The target is a bacterial ferredoxin: MQVYKGLNYGGSEWTPKFVASIDPEKCIGCGRCVKVCSQGVLGFGYLDDGEEDRMRASIANKDKCIGCRACGMTCVKKAYSFEPKAV

The starting binder is a nanobody: QVQLQESGGGLVQAGSSLRLACAATGSSYYIYNMGWYRQAPGKQRGMVAIINILGYTKYADSVKGRFTISRDNAKNTVYLQMNSLKPEDTATYYCHANAFDDDEDYYDAEKYWGQGTQVTVSS

In silico complex, binder last:
């Protein structure tokens, strides 16, 4: 399967990995990922799971994702999954 | 460790306003959520309002439009402006925070509670 490829400044190919999901069981709602994302992809959602403390990171604007994975790299709970984009 | 110190409770008449404040100390910790819970006698403790470090808020349905939560990140202080108070708002109000030690390699979310401040609304 072919996947979307980007070019760095020097013209070398790289494969963007776009945000796919955030595991609500691992996420603690700390917000570091929302802060680091320069593209406005992420926000917060409220989970009604019968527990206290309901806010978790959520994918609000997936179409804005550029595949840089900064959100996953800052996530201390490793709650993110990523995928390339099929072309 | 995070310590939470509430202030602003008291006895007021229905229709009055109160403003609660809660200051958090323990600045080595990353305090990402702060909020207010309340518990009336014979009832379970329930969420009143929460606010995260980025300003996202959530309110209990029973207080929407009457209560406003706000946060001063520089002072690590959360406020609850309570307008149009009703007798059913009578409860012990607890400050709550979620935090972790930002200097650790492994982060467990920790929950902190204040000792509570009494709000009593008479008819």
């Amino acid at each position: 399967m072919q996947v979307y490829k980007g070019l760095n400044y020097g013209g070398s190919e790289w494969t963007p990995k776009f945000v796919a999901s955030i595991d609500p069981e691992k996420c603690i709602g700390c917000g570091r990922c929302v802060k680091v994302c320069s593209q406005g992809v992420l926000g917060f959602g409220y989970l009604d799971d019968g527990e206290e403390d309901r806010m978790r990171a959520s994918i609000a604007n997936k179409d804005k994702c550029i595949g840089c994975r900064a959100c996953g790299m800052t996530c201390v709970k490793k709650a993110y999954s990523f995928e390339p984009k099929a072309v | 460790q995070v310590q939470l110190q509430e202030s602003g409770g008291g006895l007021v008449q229905a229709g009055s306003s109160l403003r609660l404040a809660c200051a958090a100390t323990g600045s080595s910790y990353y305090i990402y959520n702060m909020g207010w819970y309340r518990q009336a006698p014979g009832k379970q403790r329930g969420m009143v309002a929460i606010i995260n470090i980025l300003g996202y808020t959530k309110y209990a349905d029973s207080v929407k439009g009457r209560f406003t939560i706000s946060r001063d990140n520089a002072k690590n202080t959360v406020y609850l402006q309570m307008n149009s108070l009703k007798p059913e708002d009578t409860a012990t109000y607890y400050c709550h925070a979620n935090a972790f030690d930002d200097d650790e390699d492994y982060y467990d979310a920790e929950k902190y509670w204040g000792q509570g401040t009494q709000v009593t609304v008479s008819s």

Numbering runs sequentially along each chain, with no antibody scheme. All structures and binding outcomes here are computed, not measured.

The site includes a target loop, I28 to C30, against which the binder's CDR1 lays Y30 and Y32. CDR2 covers a largely hydrophobic patch around target F44, Y46 and M55. CDR3 reaches target I28 and V76 and forms salt bridges with R32, E52 and K77. Each design below is built on and compared with the working design, meaning the best so far.

The first design changes Y to W at position 32 and K to I at position 111, leaving the predicted hold on the target looser. Binder Y32 had hydrogen-bonded to the target's I28 backbone, and binder K111 had paired with target E52. The variant cannot be placed reliably, so its contacts offer no explanation.

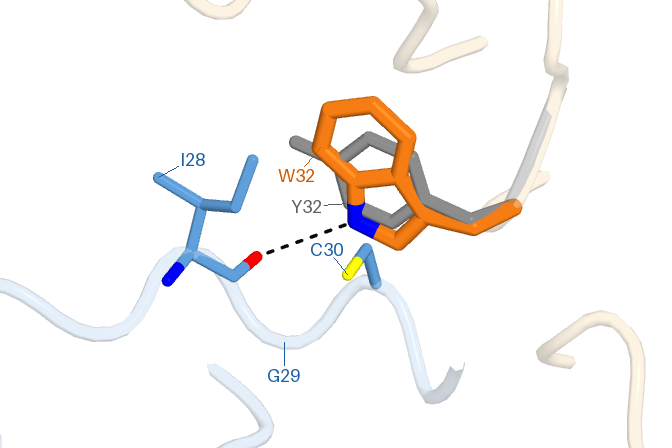
Y to W at position 32 beside target I28, G29 and C30, with the old side chain gray, the new one orange and target residues blue. Here and below, any dashes link polar atoms that lie close in one sampled model; some don't hold up in repeat predictions, and the text doesn't count them.

With Y to F at position 32 and N to E at position 52, predicted binding is far worse than the working design's. Again the placement is uncertain. Binder N52 had rested against target F44 and M55, where a charge may be costly to bury.

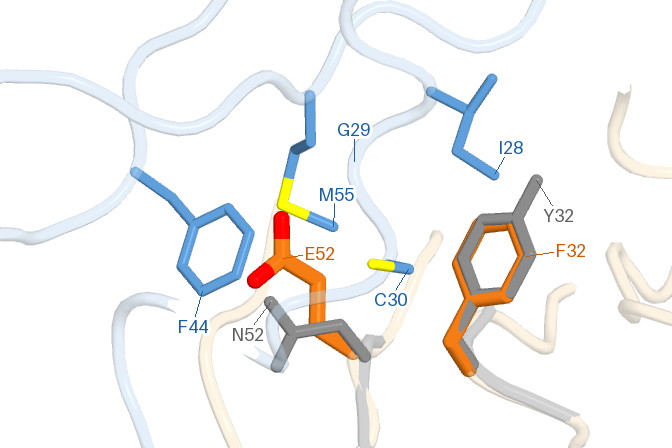
Y to F at position 32 and N to E at position 52, laid onto the earlier pose, with target I28 to C30, F44 and M55.

There is reason to expect that Y to V at position 56 and K to R at position 111 make binding neither stronger nor weaker. The valine touches target M55 in place of G43 and F44, and the arginine loses the salt bridge to target E52. Those contacts seem dispensable here, and the starting sequence stays.

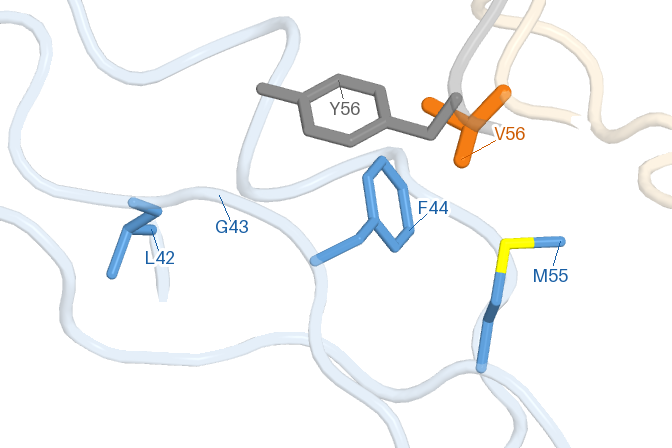
Y to V at position 56, with target L42, G43, F44 and M55.

According to the model, I to F at position 50 and Y to W at position 56 likely have little effect. Both keep their contacts, while the phenylalanine adds target D53 and the tryptophan adds target M55. Extra contact need not mean improvement, and neither change is kept.

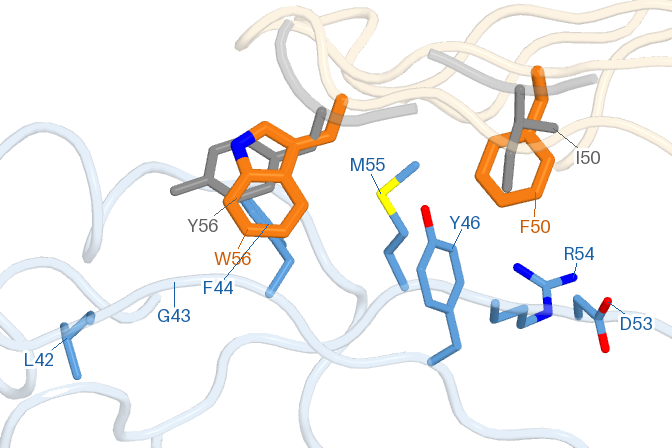
I to F at position 50 and Y to W at position 56, with target residues including F44, D53 and M55.

Changing K to V at position 58 and Y to D at position 106 tightens the predicted hold. The valine still meets target Y46 and also reaches M55, a greasy setting that plausibly suits it better than lysine. Position 106 only grazes target K77 either way. Elsewhere, binder M47 meets target Y46 and binder H96 hydrogen-bonds to target D53. Both changes enter the working design.

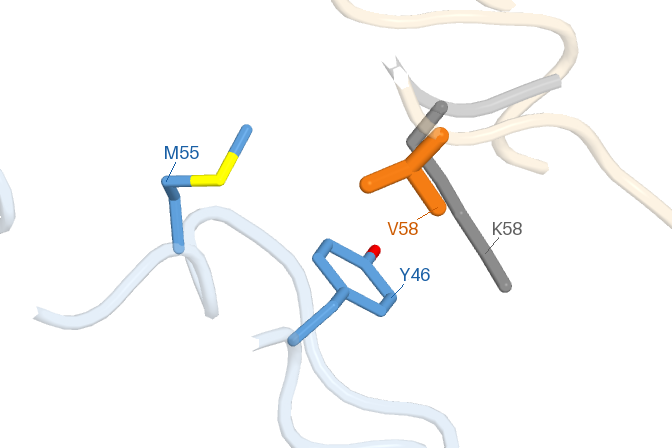
K to V at position 58, with target Y46 and M55.

After Y to F at position 32 and N to K at position 98, predicted binding is better. The phenylalanine covers target I28 to C30 as tyrosine did. The asparagine had hydrogen-bonded to target D53; the longer lysine lies along that acidic residue and bonds to the backbone of both D53 and I28. Binder N33 and Y37 also gain hydrogen bonds to target D53, suggesting a polar network around it. Both changes carry forward.

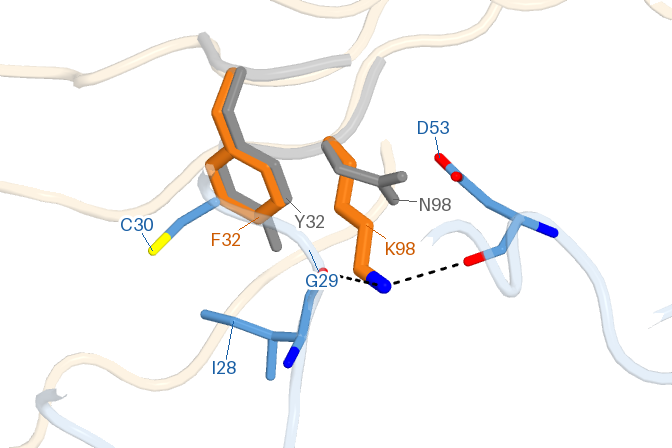
Y to F at position 32 and N to K at position 98, with target I28 to C30 and D53.

N to R at position 33 with V to K at position 58 is expected to make binding much weaker. The arginine bonds to the backbone of target D53 in place of the asparagine's hydrogen bond, and the lysine still touches target Y46. Binder Y37 and R45 lose their grip on target E52 and D53, so the larger residues may disturb the fit.

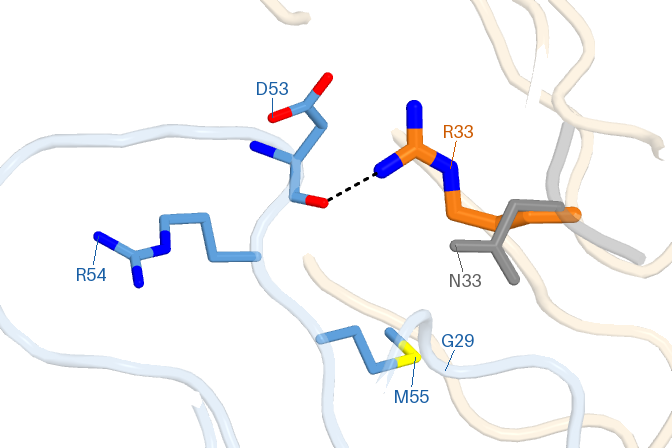
N to R at position 33, with target G29, D53, R54 and M55.

The model suggests that L to D at position 54 and F to G at position 100 diminish binding. The leucine had nestled among target G31, V34, K35 and F44, but aspartate retains only F44. Glycine gives up the ring's contact with target I28 and R32. Both remove hydrophobic surface, a likely cause.

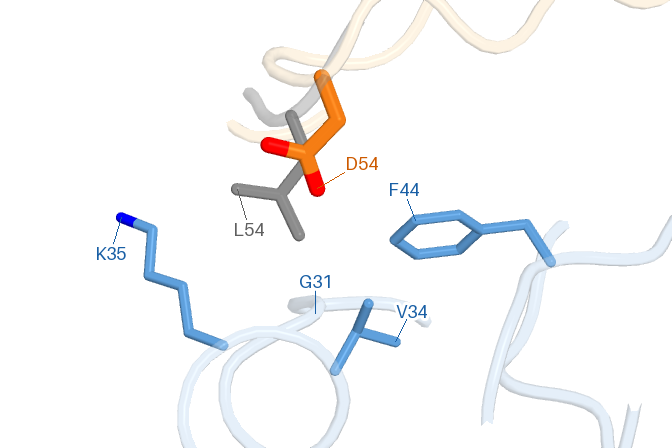
L to D at position 54, with target G31, V34, K35 and F44.

Changing F to Y at position 32 and N to A at position 33 loosens the predicted hold. Tyrosine gains a hydrogen bond to the target's I28 backbone, but alanine cannot replace the asparagine's bond to target D53. Binder H96 loses its bond to D53 too, perhaps because the network depends on N33.

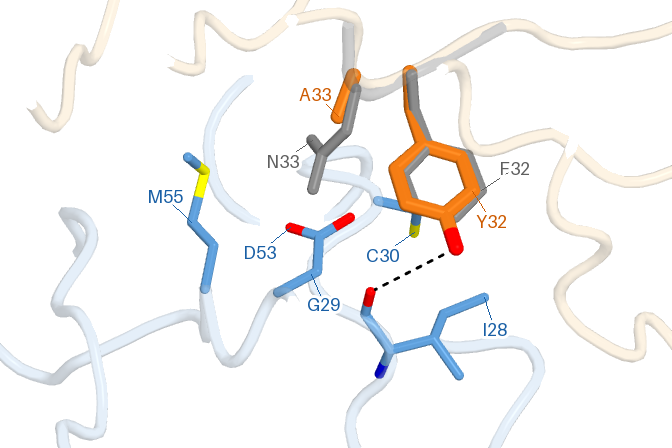
F to Y at position 32 and N to A at position 33, with target I28 to C30, D53 and M55.

With F to W at position 32 and K to R at position 111, predicted binding is far worse. Tryptophan loses target G29, and binder Y30 loses its bond to the target's C30 backbone. The arginine only brushes target E52, whose backbone the lysine had bonded. Since R111 was tolerated in an earlier pairing, the bulky tryptophan is the likelier cause.

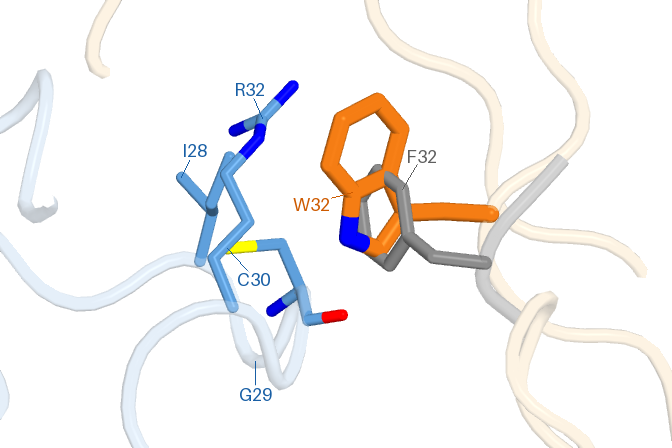
F to W at position 32, with target I28, G29, C30 and R32.

We can expect F to Y at position 32 and K to Y at position 111 to weaken binding. Position 32 keeps its contacts, but Y111 drops the lysine's bond to the target's E52 backbone. Binder Y37 and R45 also let go of that glutamate, which may explain the decline.

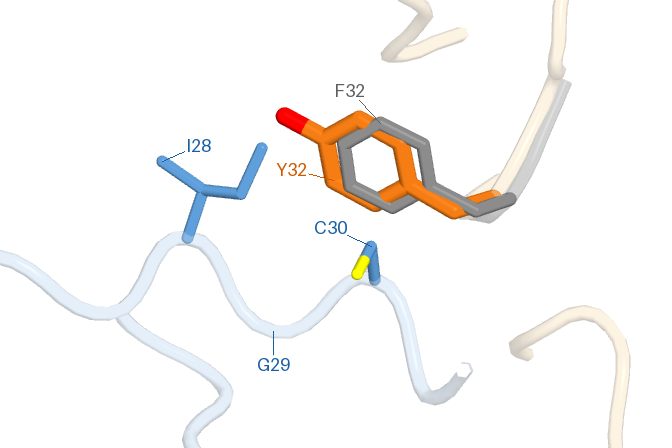
F to Y at position 32, with target I28, G29 and C30.

In the model, V to K at position 58 and K to D at position 98 greatly diminish binding. Position 58 still meets target Y46, but the aspartate loses the lysine's contacts with target I28 and D53, and binder N33 also leaves D53. Repulsion between aspartates is plausible, although K58 appeared in another steep decline and may share the blame.

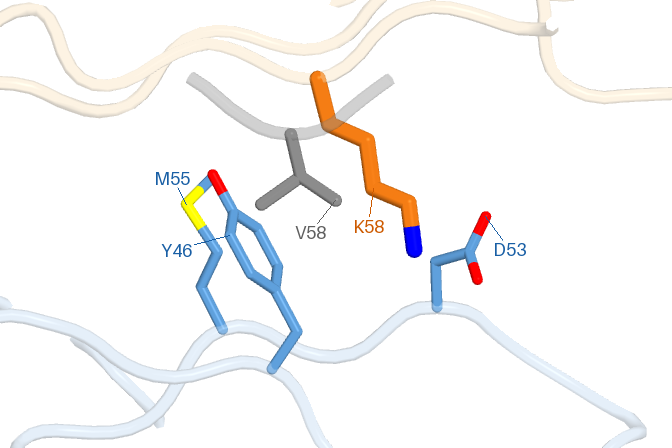
V to K at position 58, with target Y46, D53 and M55.

Changing Y to H at position 107 and A to S at position 109 leaves the predicted hold about as it was. Histidine still touches target V76 and serine still touches target I28, so these spots appear to tolerate modest changes. Neither is kept.

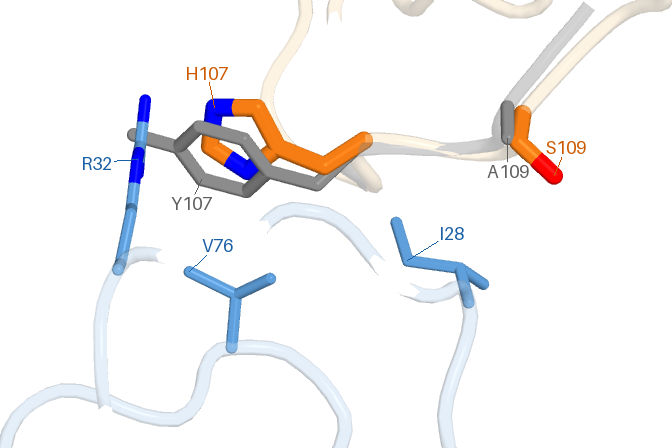
Y to H at position 107 and A to S at position 109, with target I28, R32 and V76.

After N to V at position 52 and L to M at position 54, predicted binding is far worse. The valine loses target M55, the methionine loses target V34 and F44, and the binder's Y30 and K98 each lose a hydrogen bond to the target backbone. Both new residues are hydrophobic, so shape probably matters here as well.

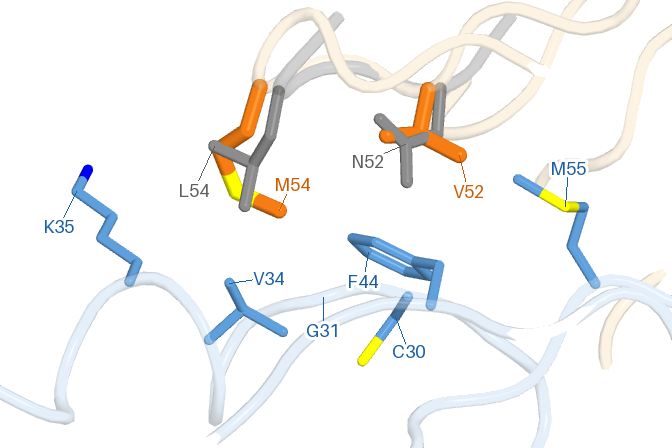
N to V at position 52 and L to M at position 54, with target residues including V34, F44 and M55.

Together, L to F at position 54, H to Y at position 96 and D to E at position 103 are expected to strengthen binding. The phenylalanine loses target V34 but keeps G31, K35 and F44, perhaps benefiting from an aromatic neighbor. Tyrosine bonds to target D53 as histidine did, and position 103 has no lasting contact either way. Binder Y107 gains a hydrogen bond to target R32, though binder K98 now lies near the like-charged target R56. No single change can be credited, and all join the working design.

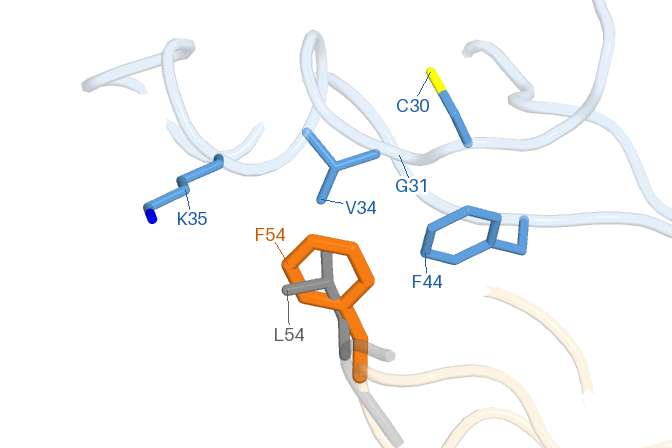
L to F at position 54, with target C30, G31, V34, K35 and F44.

The model indicates that F to Y at position 32 and Y to H at position 96 likely diminish binding. Y32 adds a hydrogen bond to the target's I28 backbone, and H96 keeps the contacts with target D53. The contacts do not explain the loss, and neither change is kept.

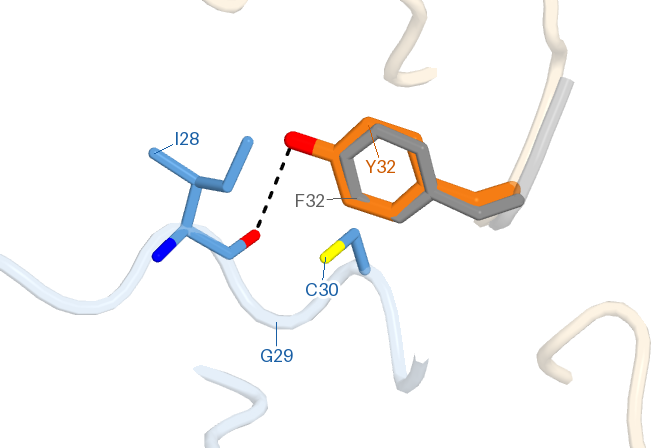
F to Y at position 32, with target I28, G29 and C30.

The best design overall carries F32, F54, V58, Y96, K98, E103 and D106. It is predicted to bind far better than the start, with moderate confidence in its interface: QVQLQESGGGLVQAGSSLRLACAATGSSYYIFNMGWYRQAPGKQRGMVAIINIFGYTVYADSVKGRFTISRDNAKNTVYLQMNSLKPEDTATYYCYAKAFDDEEDDYDAEKYWGQGTQVTVSS

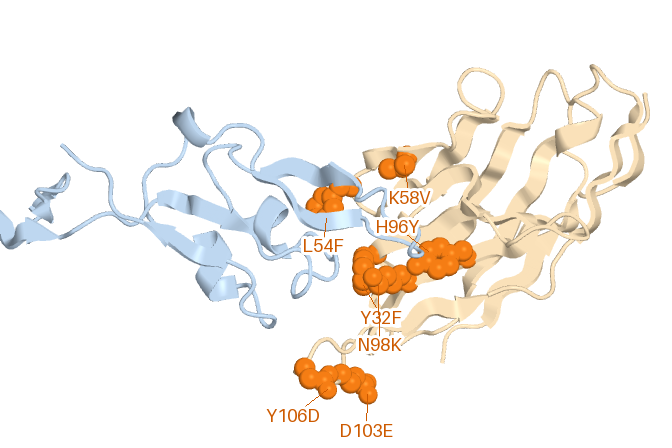
The whole final complex, with the target pale blue, the binder pale orange and side chains that differ from the start as orange spheres.

The predictions favor a binder that covers the target's hydrophobic surfaces and surrounds its acidic loop with polar partners, though no change was tested alone. Against target I28 to C30, they favor binder Y30, F100 and a phenylalanine at position 32; every return to tyrosine there came with a decline, as did tryptophan. Around target F44, Y46 and M55, they favor N52, phenylalanine or leucine at 54, and valine over lysine at 58, while positions 50 and 56 are more forgiving.

At target D53, they favor hydrogen-bond donors at binder positions 33 and 96, namely asparagine and tyrosine, with lysine nearby at 98. Binder Y37, R45 and K111 hold target E52, and binder D102 pairs with target R32. The predictions argue against acids at binder positions 52, 54 and 98, against replacing N33 or stripping the ring from F100, and against assuming that an added hydrogen bond means a better design.